The target was the bacteriocin immunity protein of Ligilactobacillus murinus.

Target sequence: MLTVKKDDVLLLLKSFKYSLEADGFSNSDLNFIDIASEKIKNNYTIRTEVNVVYQNFFTLNLIEKKSLSKETKELLYQLKKISNSGSIWTKINDLMTTNTWLGR

Starting nanobody, numbered sequentially along the chain: EVQLVESGGGVVQPGGSLRLSCAASGSISSSYIMAWYRQAPGKQRELVALITSGGTSDSADSVKGRFTISRVNAKDTVYLQMNSLRPEDTALYYCYMLQFLAGGSASYWGQGTLVTVSS

A model of the two together, with the target as the first chain:
């Protein structure tokens, strides 16, 4: 099914950040990707950190509403596949709809 | 299966340039990331540059402005143009591919090509 290696996830996250920059997101708004990458390098759980990246991006895109390139959408899909290797995605989606990201 | 073959390594003086190439062959998907990594003696392997099948590319901060990854004419061959080389760039340089498949992903390493920067 999904093969999840540390190096593959780190490469995917870096590619995602670069693709977002090409879509017009400011580098300063994308620090959450670097934070997750550092945690993964320090042996934090890959699925958890990828979910955190997805949560932060979902919130950022709700505010920014930028048009995403095909490349960015494909990379996001690959990240979603990693985060969905359980019911974590469903729980995160529910939290996003209850507005838990705003007003922190 | 995918095979990656690097070439272009060698000995060069500080300030010089080299161009590394990586040819990918085999069952290559339409969606992938190719990258260059390097490993110097006694150090951890580090990402140098990446390019996606969709054309997104960049270099790591440590080599930004000096190293450029590109793909020209052949969609499955990538180059690393290395300019303003320094002794700390001395390392074994590896090509890497992460490809995306309907049922998952697969990744591959090349054998490496040695770059030595010495006066």
């Amino acid at each position: 099914m999904l093969t999840v290696k540390k190096d593959d996830v780190l490469l995917l996250l870096k590619s995602f950040k670069y693709s977002l920059e090409a879509d017009g997101f400011s580098n300063s708004d994308l620090n959450f990707i670097d934070i997750a990458s550092e945690k993964i390098k320090n042996n934090y759980t890959i699925r958890t950190e990828v979910n955190v990246v997805y949560q932060n991006f979902f919130t950022l895109n709700l505010i920014e509403k930028k048009s995403l390139s095909k490349e960015t959408k494909e990379l996001l899909y690959q990240l979603k596949k990693i985060s969905n290797s359980g019911s974590i995605w469903t729980k995160i989606n529910d939290l996003m709809t209850t507005n838990t990201w705003l007003g922190r | 299966e995918v095979q990656l073959v690097e070439s272009g390594g060698g000995v060069v003086q500080p300030g010089g340039s080299l161009r590394l190439s990586c040819a990918a062959s085999g069952s290559i998907s339409s969606s992938y990331i190719m990258a260059w990594y390097r490993q110097a003696p006694g150090k951890q392997r580090e990402l140098v540059a990446l390019i996606t099948s969709g054309g997104t590319s960049d270099s790591a901060d440590s080599v930004k402005g000096r190293f450029t990854i590109s793909r020209v004419n052949a969609k499955d061959t990538v180059y690393l143009q290395m300019n303003s080389l320094r002794p700390e760039d001395t390392a074994l340089y590896y090509c890497y591919m992460l490809q995306f498949l309907a049922g998952g992903s697969a990744s591959y390493w090349g054998q490496g090509t040695l770059v030595t920067v010495s006066s």

All structures and outcomes here were computed, and none was measured in an experiment.

## Step 1: I33N

The binder's Ile33, in CDR1, lay against Leu11, Leu12 and Ser15 on a target helix. Replacing it with asparagine was expected to hurt badly, and the starting design remained the template, the best design so far. No reliable pose emerged. A polar amide was probably a poor partner for the two leucines.

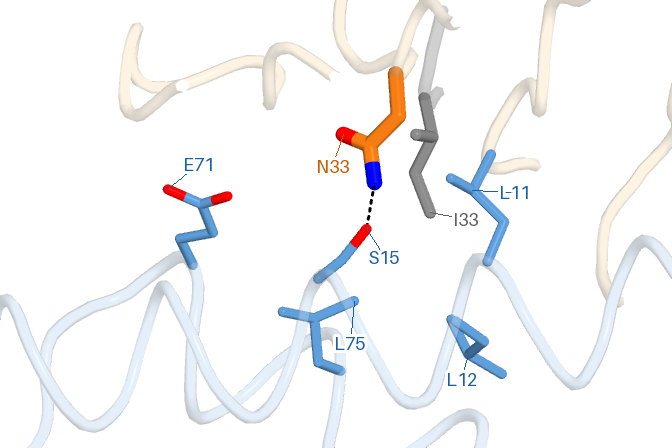
I33N near target Leu11, Leu12 and Ser15, with the old side chain gray, the new one orange and target residues blue. Only one of the repeated predictions is pictured each time, with dashes for its possible hydrogen bonds; the discussion ignores those that don't recur across predictions.

## Step 2: I33V

Valine replaced the same isoleucine beside target Leu11, Leu12 and Ser15. This edit was expected to hurt and was dropped. The binder's placement became uncertain. Valine is hydrophobic and branched like isoleucine but one carbon smaller, so it may have underfilled the site.

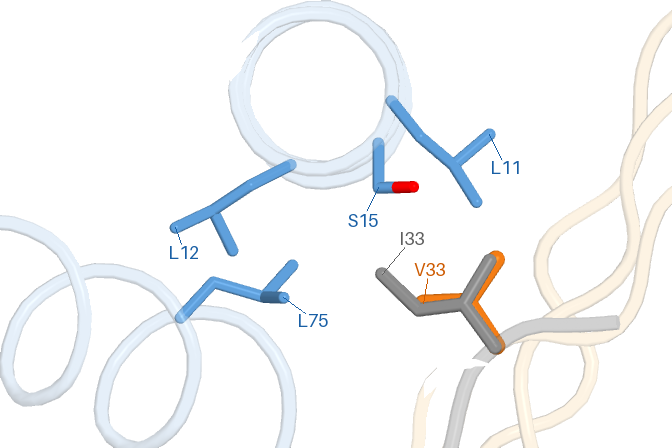
I33V beside target Leu11, Leu12, Ser15 and Leu75.

## Step 3: L50I

In CDR2, the binder's Leu50 touched target Leu11, Lys14, Ser15 and Tyr18. Isoleucine there was expected to hurt, so the template stood. The complex could not be modelled with confidence. Moving the branch toward the backbone perhaps spoiled the fit despite the unchanged size.

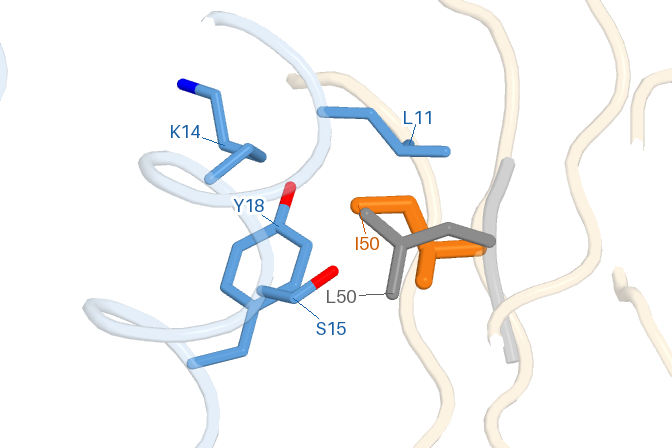
L50I with target Leu11, Lys14, Ser15 and Tyr18.

## Step 4: S31N and T52D

The binder's Ser31 (CDR1) grazed target Glu74, while Thr52 (CDR2) lay against target Glu71 and hydrogen-bonded to it. Together the edits were expected to hurt, and neither was kept. There was no dependable pose. Asp52 might have been repelled by Glu71, though its effect could not be separated from that of Asn31.

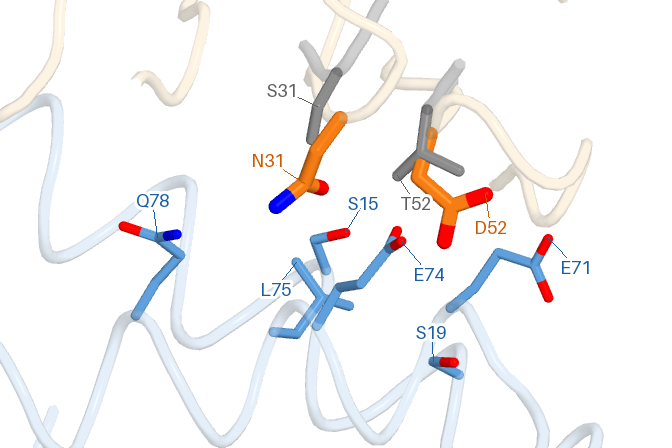
T52D and S31N, with target residues including Glu71 and Glu74.

## Step 5: T56I

The binder's Thr56, in CDR2, rested on target Tyr18 and Ser19. Isoleucine was expected to help, and this design became the template. Ile56 kept both contacts and also reached target Glu71. Its larger nonpolar surface probably covered the tyrosine ring and the glutamate's carbon stem better.

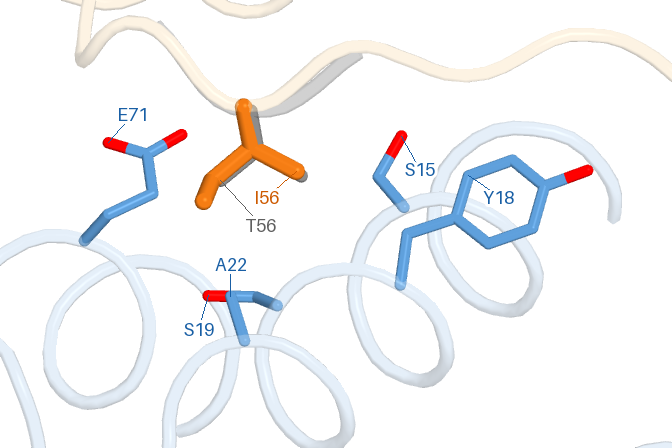
T56I among target Tyr18, Ser19 and Glu71.

## Step 6: T52K and G104D

The binder's Thr52 hydrogen-bonded to target Glu71, and Gly104 in CDR3 only brushed target Lys81. The pair was expected to hurt severely and was discarded. Each new charge might have complemented its target neighbor, yet no trustworthy pose resulted. Losing threonine's compact fit or glycine's flexibility could have been responsible.

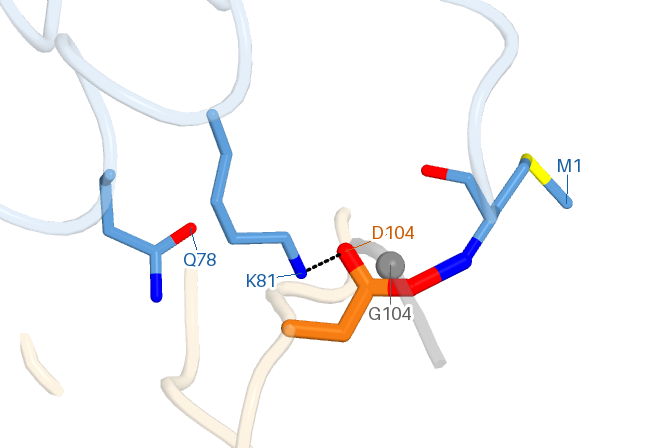
G104D with target Met1, Gln78 and Lys81.

## Step 7: D58E

The binder's Asp58, in CDR2, touched target Tyr18 and sat near the like charge of target Glu21. Lengthening it was expected to help, and Glu58 joined Ile56 in the template. The Tyr18 contact stayed and the close approach to Glu21 disappeared, though binder Ser59 lost a backbone hydrogen bond to Tyr18. The extra carbon likely let the charge move away from Glu21.

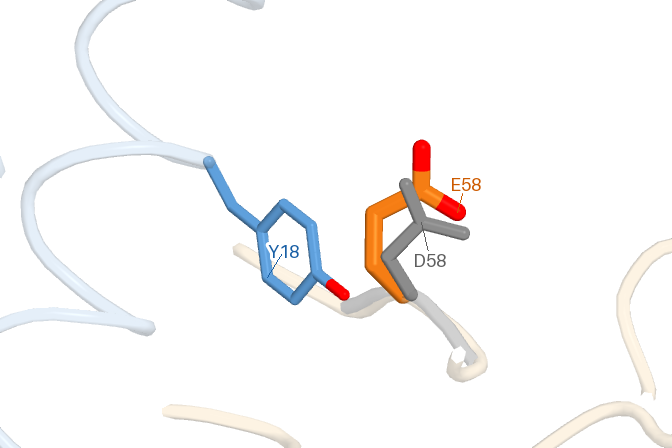
D58E next to target Tyr18.

## Step 8: T52A and F100N

These edits replaced the binder's Thr52, hydrogen-bonded to target Glu71, and Phe100 in CDR3, which leaned on target Gln78. They were expected to hurt greatly, leaving the template unchanged. The variant had no convincing pose. Alanine removed a hydroxyl and asparagine a broad nonpolar surface, and either loss could have mattered.

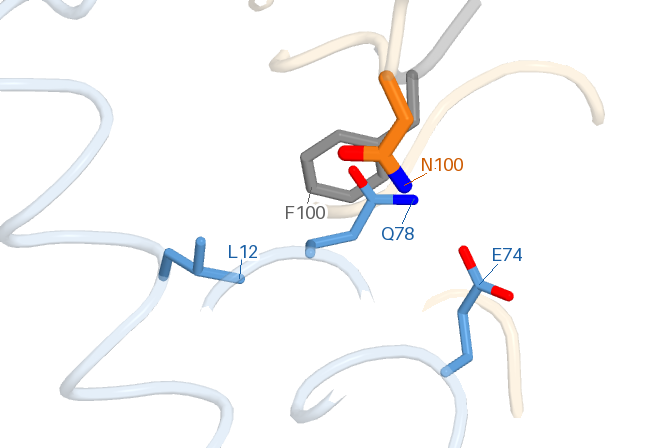
F100N, laid onto the earlier design's pose, with target Leu12, Glu74 and Gln78.

## Step 9: L101E and G104D

Both CDR3 residues made only glancing contacts, Leu101 with target Lys81 and Gly104 with target Leu2 and Lys81. The two acids were expected to hurt badly and were not retained. Glu101 found no stable partner, and Asp104 still only skimmed the target. Amid other shifts, binder Ser107 lost its hydrogen bond to target Asp8, and Ile56 lost contact with Glu71. The charges may have disturbed the loop without gaining a salt bridge.

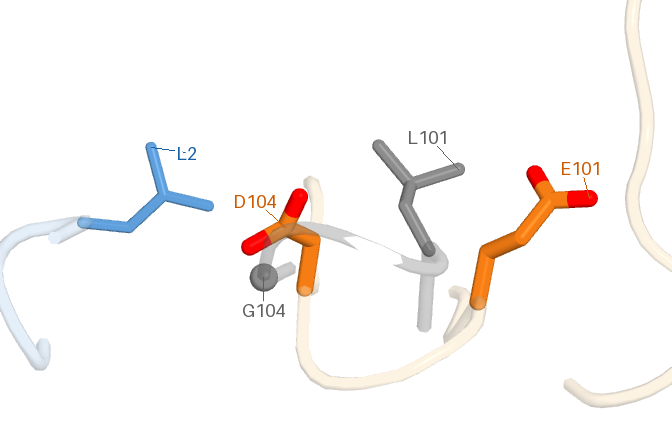
G104D and L101E with target Leu2.

## Step 10: I33L

In this template, the binder's Ile33 contacted target Leu11 and Leu12. Leucine was expected to hurt considerably, so isoleucine stayed. Leu33 touched both leucines plus target Ser15 and Leu75, but binder Ser31 lost a hydrogen bond to target Glu74, and Ile56 left Ser19. The local contacts did not explain the penalty, although different branching may have displaced neighboring residues.

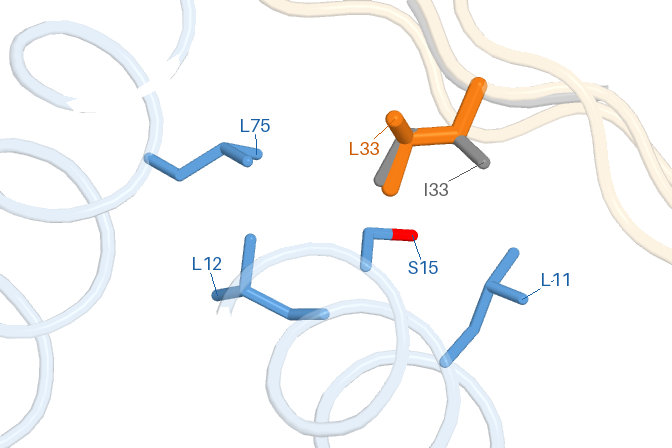
I33L with target Leu11, Leu12, Ser15 and Leu75.

## Step 11: T52Y and F100M

Before these edits, the binder's Thr52 hydrogen-bonded to target Glu71 and Phe100 touched target Gln78. The combination was expected to hurt and was set aside. Tyr52 lay against target Glu71 and Leu75 but hydrogen-bonded to Glu74 instead, and Met100 touched Glu74 and Gln78. Elsewhere, Ile33 lost target Leu12, Ile56 lost Tyr18, and Ser107 lost its bond to Lys5. The new contacts apparently did not repay these losses.

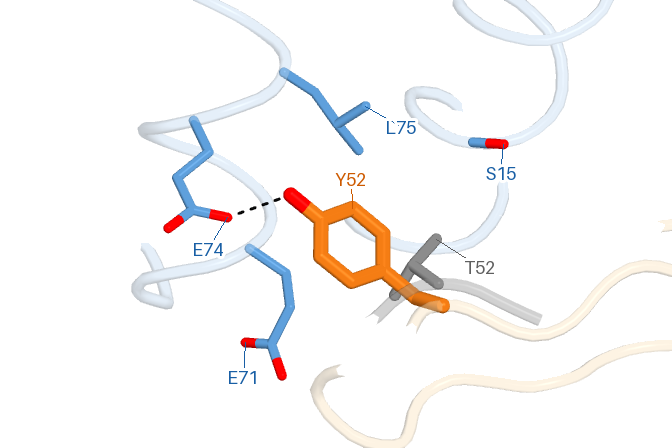
T52Y among target Ser15, Glu71, Glu74 and Leu75.

## Step 12: F100L

Leucine replaced the binder's Phe100, which rested on target Gln78. The edit was expected to make little difference, and the template kept phenylalanine. Leu100 held the same contact, with gains and losses elsewhere, suggesting that an aromatic ring was not essential here.

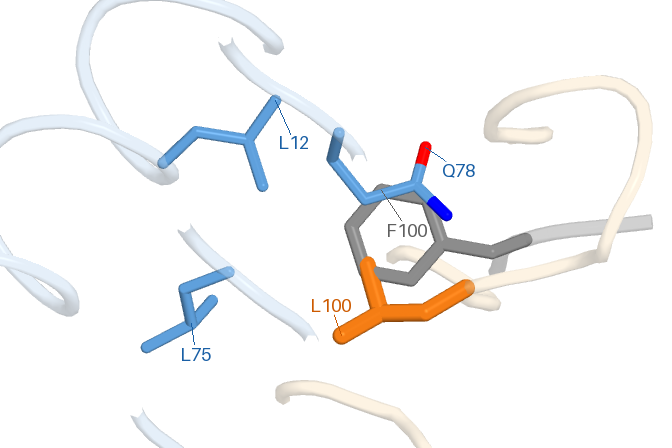
F100L near target Leu12, Leu75 and Gln78.

## Step 13: I33S

The binder's Ile33, against target Leu11 and Leu12, became serine. This was expected to hurt, and the template was retained. Ser33 scarcely reached target Leu11 and Ser15, and binder Ala35 lost Leu11 amid other rearrangements. Serine probably left the patch underfilled. Still, it cost less than leucine had, so shape seemed to matter alongside hydrophobicity.

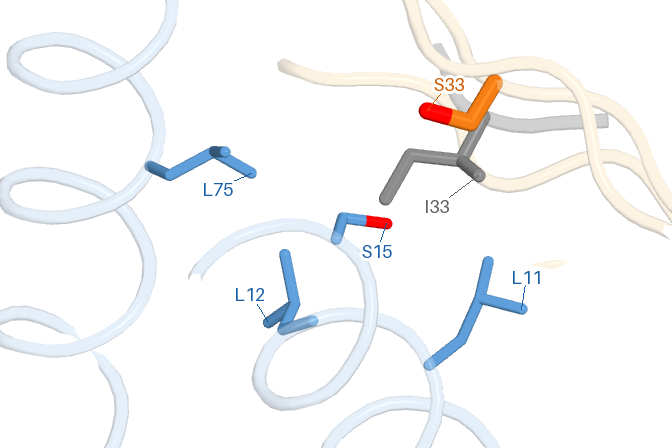
I33S beside target Leu11, Leu12 and Ser15.

## Step 14: I56T and S107T

The binder's Ile56 touched target Tyr18, Ser19 and Glu71, while Ser107 in CDR3 hydrogen-bonded to target Lys5 and Asp8. The two threonines were expected to hurt substantially and were dropped. Thr56 lost Glu71, and Thr107 made only faint contact with Lys5 and Asp8. Undoing step 5 likely contributed, and the added methyl at 107 may have misaligned the hydroxyl.

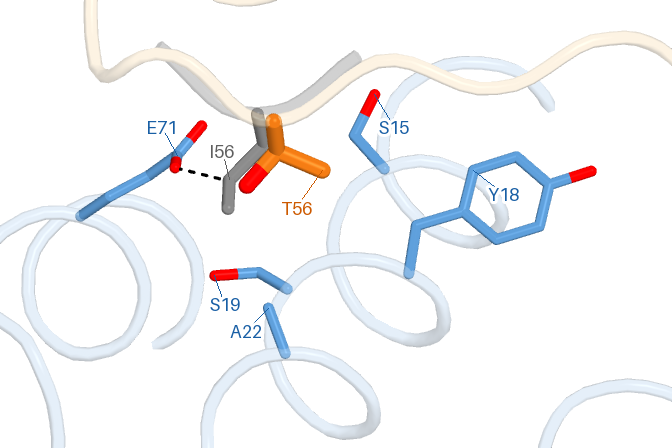
I56T with target Tyr18, Ser19 and Glu71.

## Step 15: I56V and Y96K

The binder's Ile56 contacted target Tyr18, Ser19 and Glu71, and Tyr96 in CDR3 hydrogen-bonded to target Asp8 while touching Leu11. This pair was expected to help, and both edits entered the template. Val56 preserved all three contacts. Lys96 kept Leu11, formed a salt bridge with Asp8 and hydrogen-bonded to the backbone of target Asp7, although Ser107 lost its bond to Lys5. The charge pairing was a plausible cause, but neither edit was tried alone.

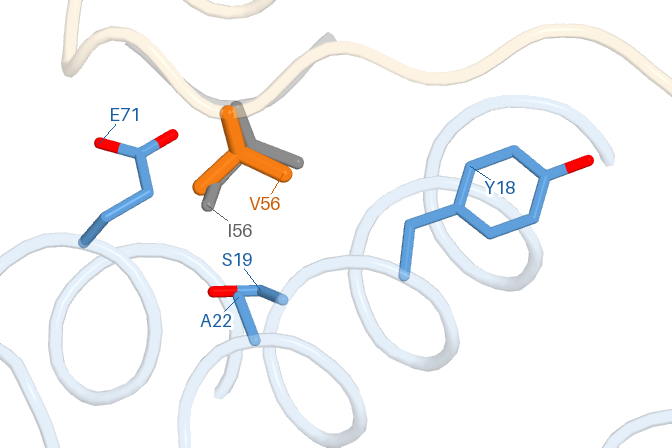
I56V with target Tyr18, Ser19 and Glu71.

## Step 16: L50Q and T52M

The binder's Leu50 lay across target Leu11, Lys14, Ser15 and Tyr18, and Thr52 hydrogen-bonded to target Glu71. The edits were expected to hurt heavily and were not adopted. Gln50 kept those contacts and added a hydrogen bond to Ser15. Met52 spread over target Ser15, Ser19, Glu71 and Leu75 without the Glu71 bond, while Val56 lost Tyr18 and Ser19. Burying an amide or crowding CDR2 could have caused the decline.

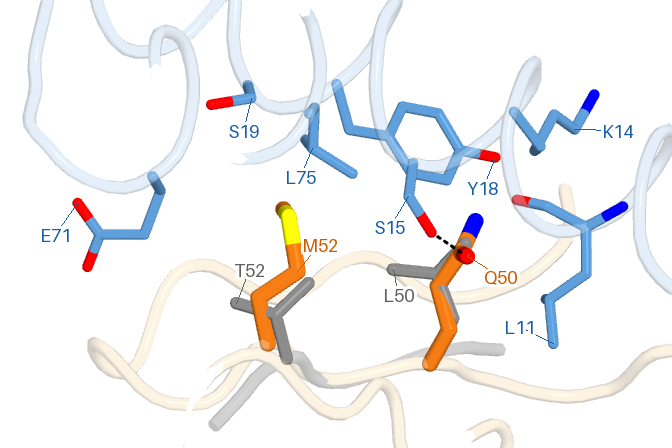
L50Q and T52M with target Leu11, Ser15, Tyr18 and Glu71.

## The final design

The best design came from step 15 and differed from the start by T56V, D58E and Y96K. It was predicted to be far better than the starting nanobody, with a confidently modelled interface.

Final sequence: EVQLVESGGGVVQPGGSLRLSCAASGSISSSYIMAWYRQAPGKQRELVALITSGGVSESADSVKGRFTISRVNAKDTVYLQMNSLRPEDTALYYCKMLQFLAGGSASYWGQGTLVTVSS

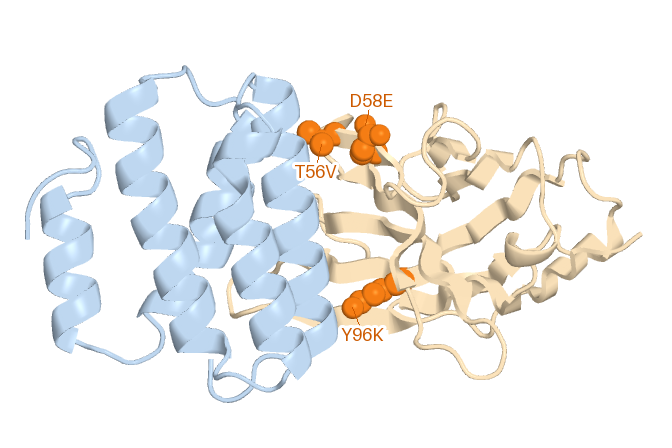
The final complex, with the target pale blue, the binder pale orange and side chains that differ from the start as orange spheres.

## What this target wants

The predictions favored closely fitted nonpolar side chains over target Leu11, Leu12, Ser15 and Tyr18. That meant isoleucine at binder position 33 and leucine at 50, supported by Ala35 and Leu98, with isoleucine or valine at 56. At 100, phenylalanine and leucine served about equally beside target Gln78.

Around this core, they favored Thr52 bonding to target Glu71, and Glu58 in place of an aspartate close to target Glu21. At the target's acidic Asp7 and Asp8, the best design offered positive Lys96 and framework Arg45, along with the small hydroxyl of Ser107.

The predictions argued against reshaping positions 33 and 50, even conservatively. Every design that replaced Thr52 or put aspartate at 104 also fared worse, though each carried a second edit. Extra contacts at an edited residue did not reliably help, especially when neighboring contacts were lost.